The target is bacterial shikimate kinase.

Target sequence: MRKILYILIGPKGSGKTYIGSRINKNTDIKFLRVEPIWLKLAPGENGWETVEKEIDHEFQQHSRVMIESLGAGEGFNQMYSSLKNKYEIKLVKIYTDLEECLRRVRNRDNSEHIPVSDDKVEEYNKIAASINHKWDAIIDNNSLATDEHILRVINSI

Starting binder sequence: GIDEVVRDFKEYARGMGEEAERLAKLLRDILEEFRRRGLKVNVQYARVYADEFGDYSLVLYARSNDPRSVAEARRVLKVFDKESGVSLVLMILN

Predicted complex (target, then binder):
């Protein structure tokens, strides 16, 4: 059985967690929340190593696993290269306007997200929005994508 | 006080090596500035979180019932954020 890793890529506040949770509920794709892993790290621990170990663990019980990411930076690039040797990877862009992303970040429950200053959120989001991967799919989430739309996109790839 | 908060942070973050010392100095500078301005923001402890870009967020957990002091403290943090390159966040405890 082929093991497929889906990576939802988009800015903070684009809706990656929402979309991932809907996919987890409605398909056999296991959504692994990555941000809680980062939140639980002890100072000095390597977050990218821990994330990859958790992904490998999920593939012991699932053939399809999904994670979220900003999709940029040296750590992501190194992890992506390692994972590409083990799994088929599908890149899914979550598109939401940057102004709407910022509004959502400001209005959400921050207890489950890495605390980041507003200036850094804006900086990171510009980087994430500028990244041009070869996308396998794009989900427009400005109006909060419906389950029907999400499933149609995911089932097509 | 300031010495106790900084000492607690250094112990908490010792796994970071030299970065812990850099962040502890930043924390002390921030707390001294809060004191210099007379801000009614009582920082209880600080924590650090790594992010996927290899940057850190330093989060100050504080008690305050003075919204003006909280707003000014956030403005002070914004200046330190830009100067240090470290994401700085103030969290008010209930």

All structures and binding effects described here are computed predictions, not measurements.

Trial 1 makes E52M/V59Y in the starting binder. Its loop residue E52 lies against target W38, W48 and L70 and hydrogen-bonds to S69 and the L70 backbone; V59, on strand 2, touches target P115. The pair is predicted to weaken binding sharply and is dropped. The binder can no longer be placed reliably, so its contacts are unknown. Methionine cannot reproduce glutamate's hydrogen bonds, and tyrosine may be too bulky.

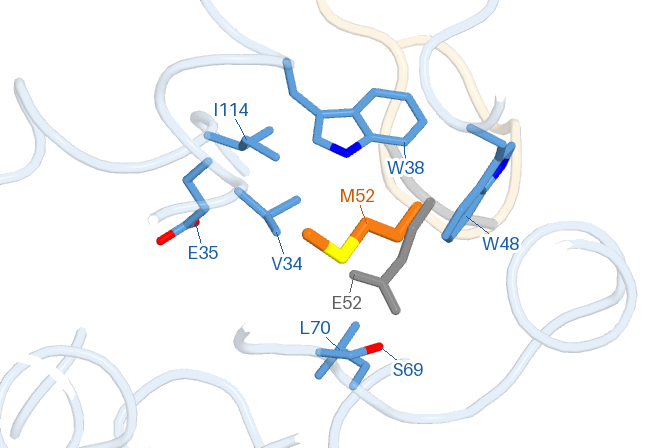
E52M near target W38, W48, S69 and L70, with the old side chain gray, the new one orange and target residues blue. Dashes in these pictures mark polar contacts in a single prediction; some don't hold up in repeat predictions, and the text doesn't count them.

Trial 2, V59F/K82W, changes the same valine and binder K82, which grazes target D119 from helix 3. Predicted binding is much weaker. F59 still meets target P115, but W82 finds no stable partner. Binder E52 trades its hydrogen bonds to target S69 and L70 for a salt bridge with target K12, suggesting that the added bulk shifts the binder.

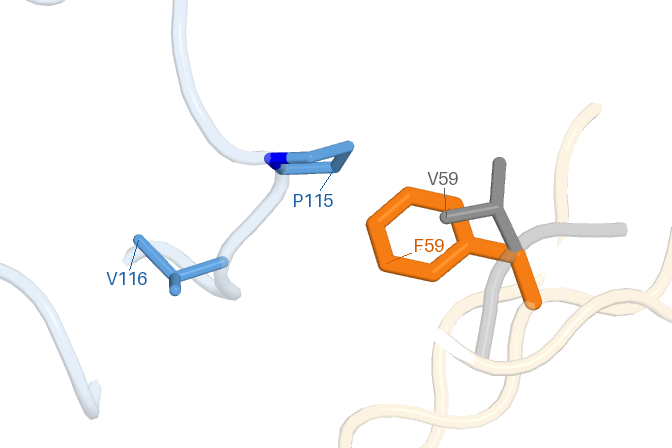
V59F beside target P115 and V116.

Trial 3 is Y49F/S57I. Binder Y49, on strand 1, rests on target L39 and P115, while S57, on strand 2, hydrogen-bonds to the P115 backbone. The mutations are predicted to weaken binding. F49 keeps both contacts, but isoleucine lacks serine's hydroxyl, and the binder also loses hydrogen bonds to target S117 and K120. S57 may help align this stretch.

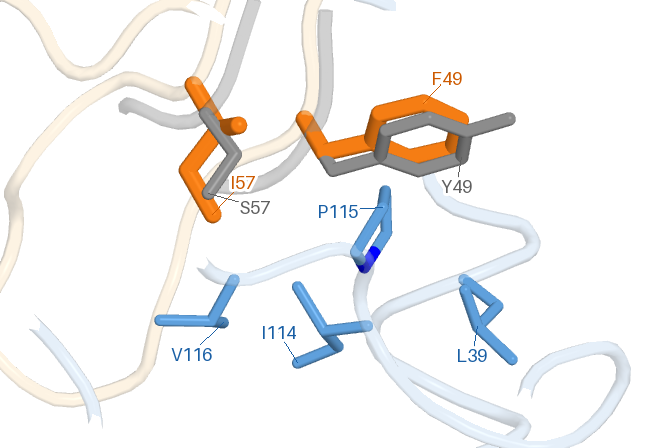
Y49F/S57I with target L39, I114, P115 and V116.

Trial 4, Y49V/A50I, replaces that tyrosine and its neighbour A50, which touches target W38. Predicted binding is essentially unchanged, so the start remains the running best. V49 reaches only target P115, and I50 skims target W38 and I114. Binder E52 loses its bonds to target S69 and L70 but gains target K12 and I114, which may compensate.

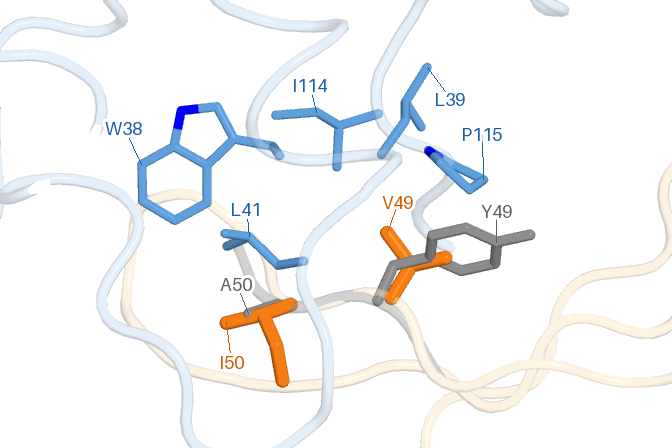
Y49V/A50I among target W38, L39, I114 and P115.

Trial 5 tests Y49I/F53S. Binder Y49 contacts target L39 and P115, and loop residue F53 nestles among target L70, A72, G73, Y124 and I127. Binding is predicted to weaken. I49 retains the tyrosine's partners, whereas S53 keeps only Y124, adding a hydrogen bond to it. A small polar side chain probably leaves this largely hydrophobic pocket underfilled.

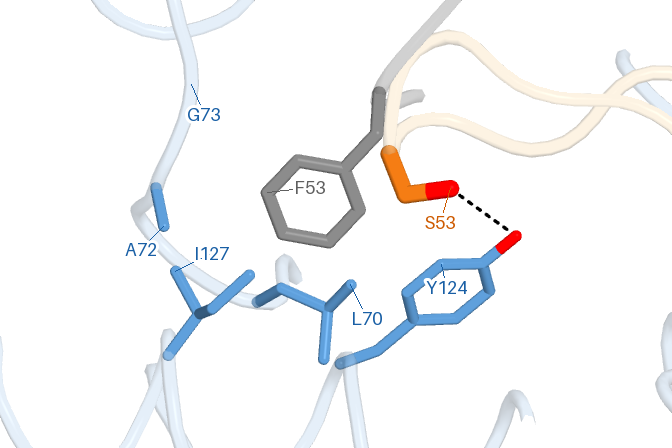
F53S with target L70, A72, G73, Y124 and I127.

Trial 6 places Y12E/G15V in binder helix 1, where Y12 leans on target P43 and G15 brushes P43 and G44. The result is weaker predicted binding. V15 now meets P43, but E12 hardly reaches it and binder V48 loses it. The valine seemingly cannot make up for removing an aromatic ring from the proline.

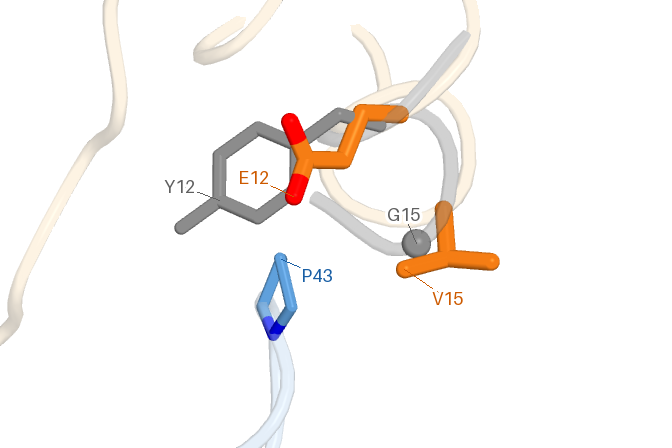
Y12E/G15V around target P43.

Trial 7, Y49M/A50F, returns to the strand 1 residues covering target L39, P115 and W38. It is predicted to weaken binding greatly. M49 holds only P115, and F50 contacts target P43 instead of W38. Binder D55 and S57 lose their hydrogen bonds to target Y124 and P115, perhaps because the ring cannot fit where alanine sits.

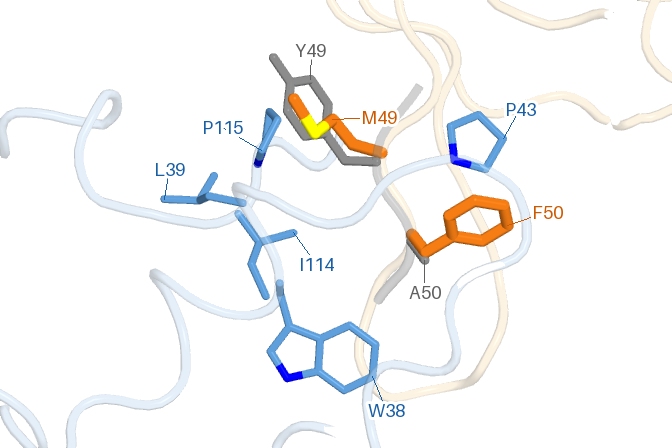
Y49M/A50F near target W38, L39, P43 and P115.

Trial 8 makes V48M/D81N. Binder V48, on strand 1, touches target P43, and D81, on helix 3, hydrogen-bonds to target S117. Predicted binding weakens, leaving the start as the running best. Both new residues preserve those interactions. Binder M91 slips off target P115, but the contacts offer no clear explanation.

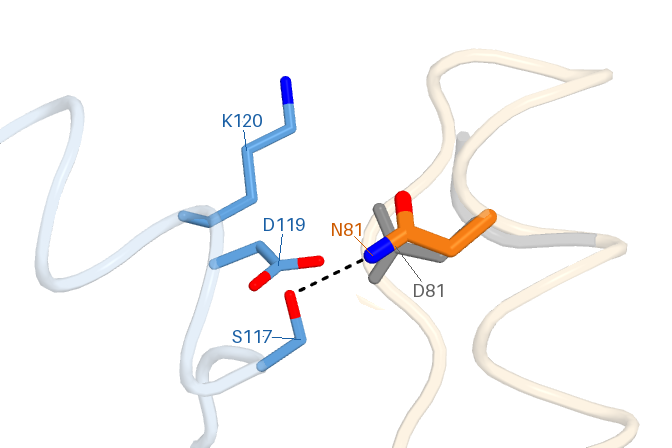
D81N with target S117, D119 and K120.

Trial 9, F53M/V89N, changes the phenylalanine in the target's L70 pocket and binder V89, which lies on target P115 and V116 from strand 3. This pair is predicted to strengthen binding and becomes the running best. M53 retains target L70, A72, Y124 and I127, while N89 hydrogen-bonds to the P115 backbone. Binder D51, D55 and S57 gain packing against target I114, Y124 and P115, respectively. Flexible methionine may let its neighbours settle closer, though neither mutation is tested alone.

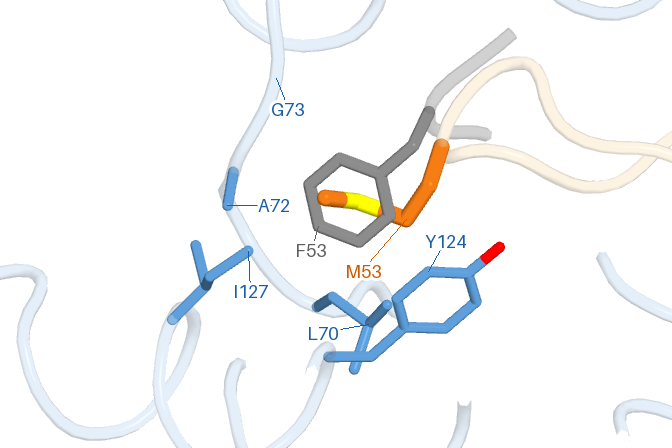
F53M among target L70, A72, G73, Y124 and I127.

Trial 10 adds Y12T/D81E to the new running best, altering the binder's contact with target P43 and its hydrogen bond to target S117. Binding is predicted to weaken. T12 scarcely reaches the proline, and E81 keeps the hydrogen bond but sits near negatively charged target D119. Lost packing and charge repulsion could both contribute.

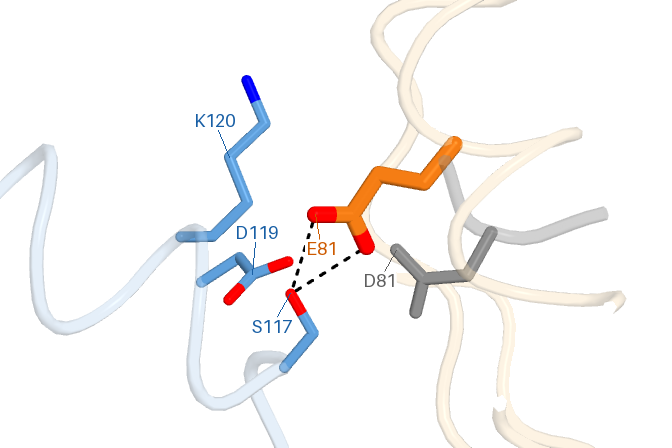
D81E beside target S117, D119 and K120.

Trial 11 is D55P/S87D. Binder D55, on strand 2, forms a salt bridge with target K120 and a hydrogen bond with Y124; S87, on strand 3, touches target V116 and hydrogen-bonds to S117. Together the mutations are predicted to weaken binding. D87 maintains the S117 bonds, but P55 has no lasting contact, and binder D51 also leaves Y124. New salt bridges elsewhere apparently do not repay these losses.

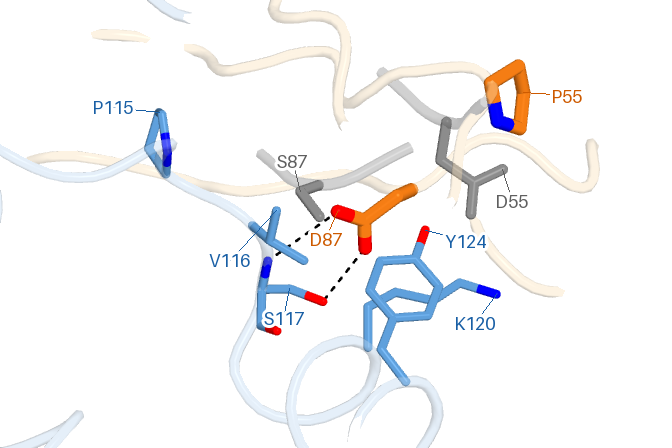
D55P/S87D with target V116, S117, K120 and Y124.

Trial 12, G15W/V48Y, enlarges two binder residues at target P43, which G15 grazes and V48 contacts. Predicted binding weakens substantially. W15 covers target P43 and G44, but Y48 makes no consistent contact and binder M16 loses P43. Two large rings may overcrowd this target loop.

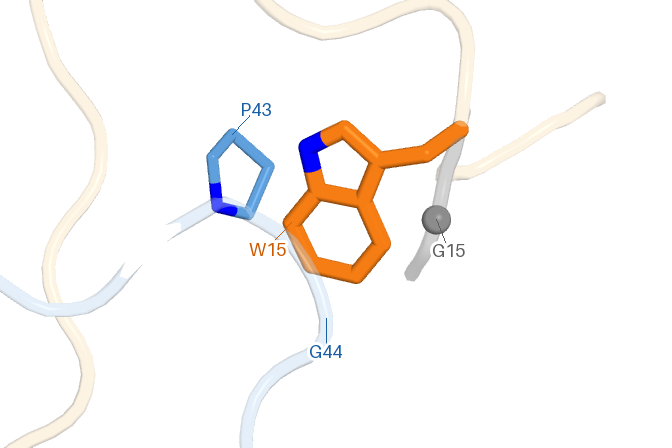
G15W beside target P43 and G44.

Trial 13 tests D51L/N89F. Binder D51, on strand 1, touches target I114 and Y124 and hydrogen-bonds to the latter; N89 bonds to the target P115 backbone. The combination is predicted to strengthen binding and is carried forward. L51 contacts target I114, V116 and Y124, F89 covers P115 and V116, and the binder's E52 backbone gains a hydrogen bond to target W48. Hydrophobic packing on this nonpolar patch appears to outweigh the surrendered hydrogen bonds, although each mutation's share is unknown.

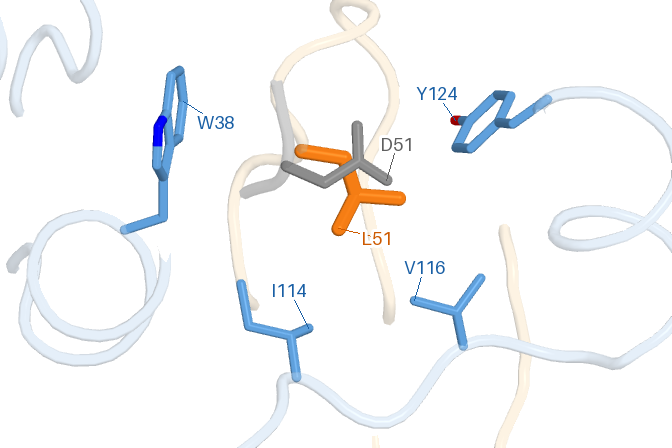
D51L among target W38, I114, V116 and Y124.

Trial 14, Y12L/E52W, replaces the binder tyrosine on target P43 and the glutamate bonded to target W48, S69 and L70. Relative to the updated running best, it is predicted to weaken binding. L12 only skims P43. W52 spreads across target K12, E35, W38, W48, L70, I114 and Y124 without the glutamate's hydrogen bonds, and binder M53 loses target L70. Broader contact seemingly fails to offset these losses.

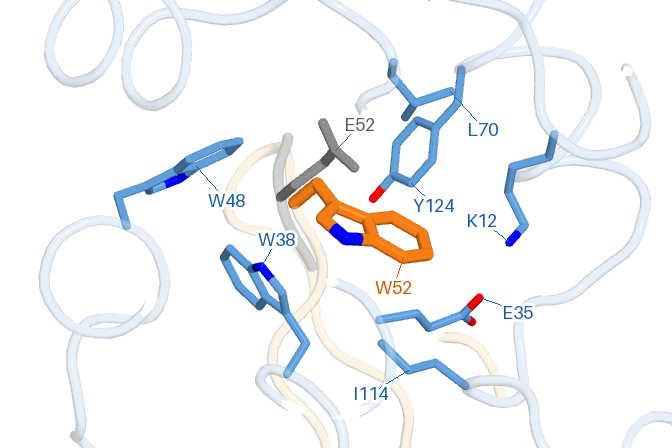
E52W with target K12, E35, W38, W48, L70, I114 and Y124.

Trial 15 makes A50L/V59T at the binder's contacts with target W38 and P115. A large weakening of binding is predicted, and the pair is discarded. L50 touches target W38 and L41, and T59 stays on P115, yet binder L51, G85 and M91 lose target I114, K120 and P115, respectively. Leucine may displace strand 1, or threonine's hydroxyl may suit the proline poorly.

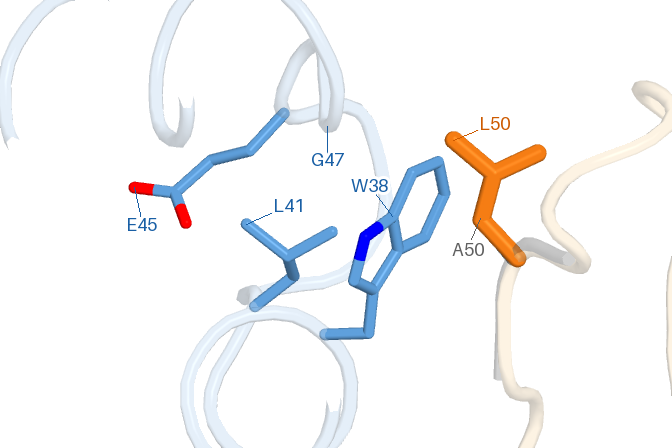
A50L near target W38, L41, E45 and G47.

The best design overall comes from trial 13. It carries D51L/F53M/V89F relative to the start and is predicted to bind much more strongly.

Final binder sequence: GIDEVVRDFKEYARGMGEEAERLAKLLRDILEEFRRRGLKVNVQYARVYALEMGDYSLVLYARSNDPRSVAEARRVLKVFDKESGVSLFLMILN

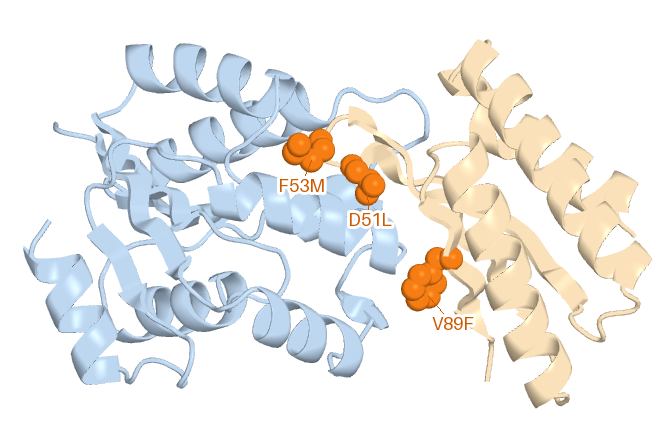
The final complex, with the target pale blue, the binder pale orange and side chains that differ from the start as orange spheres.

The predictions favor hydrophobic side chains at binder positions 51, 53 and 89: leucine against target I114, V116 and Y124, methionine in the pocket lined by target L70 and I127, and phenylalanine over target P115 and V116. Around these, they favor keeping the binder's polar anchors: E52 at target S69 and L70, D55 at target K120 and Y124, S57 at the target P115 backbone, and D81 and S87 at target S117. Binder Y12 and V48 suit target P43, as binder V59 suits target P115.

Because mutations come in pairs, what to avoid is less certain. Every variant replacing binder Y12, V48, E52, V59 or D81 has weaker predicted binding, as do those with serine at 53, proline at 55, isoleucine at 57 or a larger residue at 15. At binder position 50, isoleucine is tolerated alongside V49, whereas leucine and phenylalanine accompany large predicted losses, so alanine is the safest choice against target W38.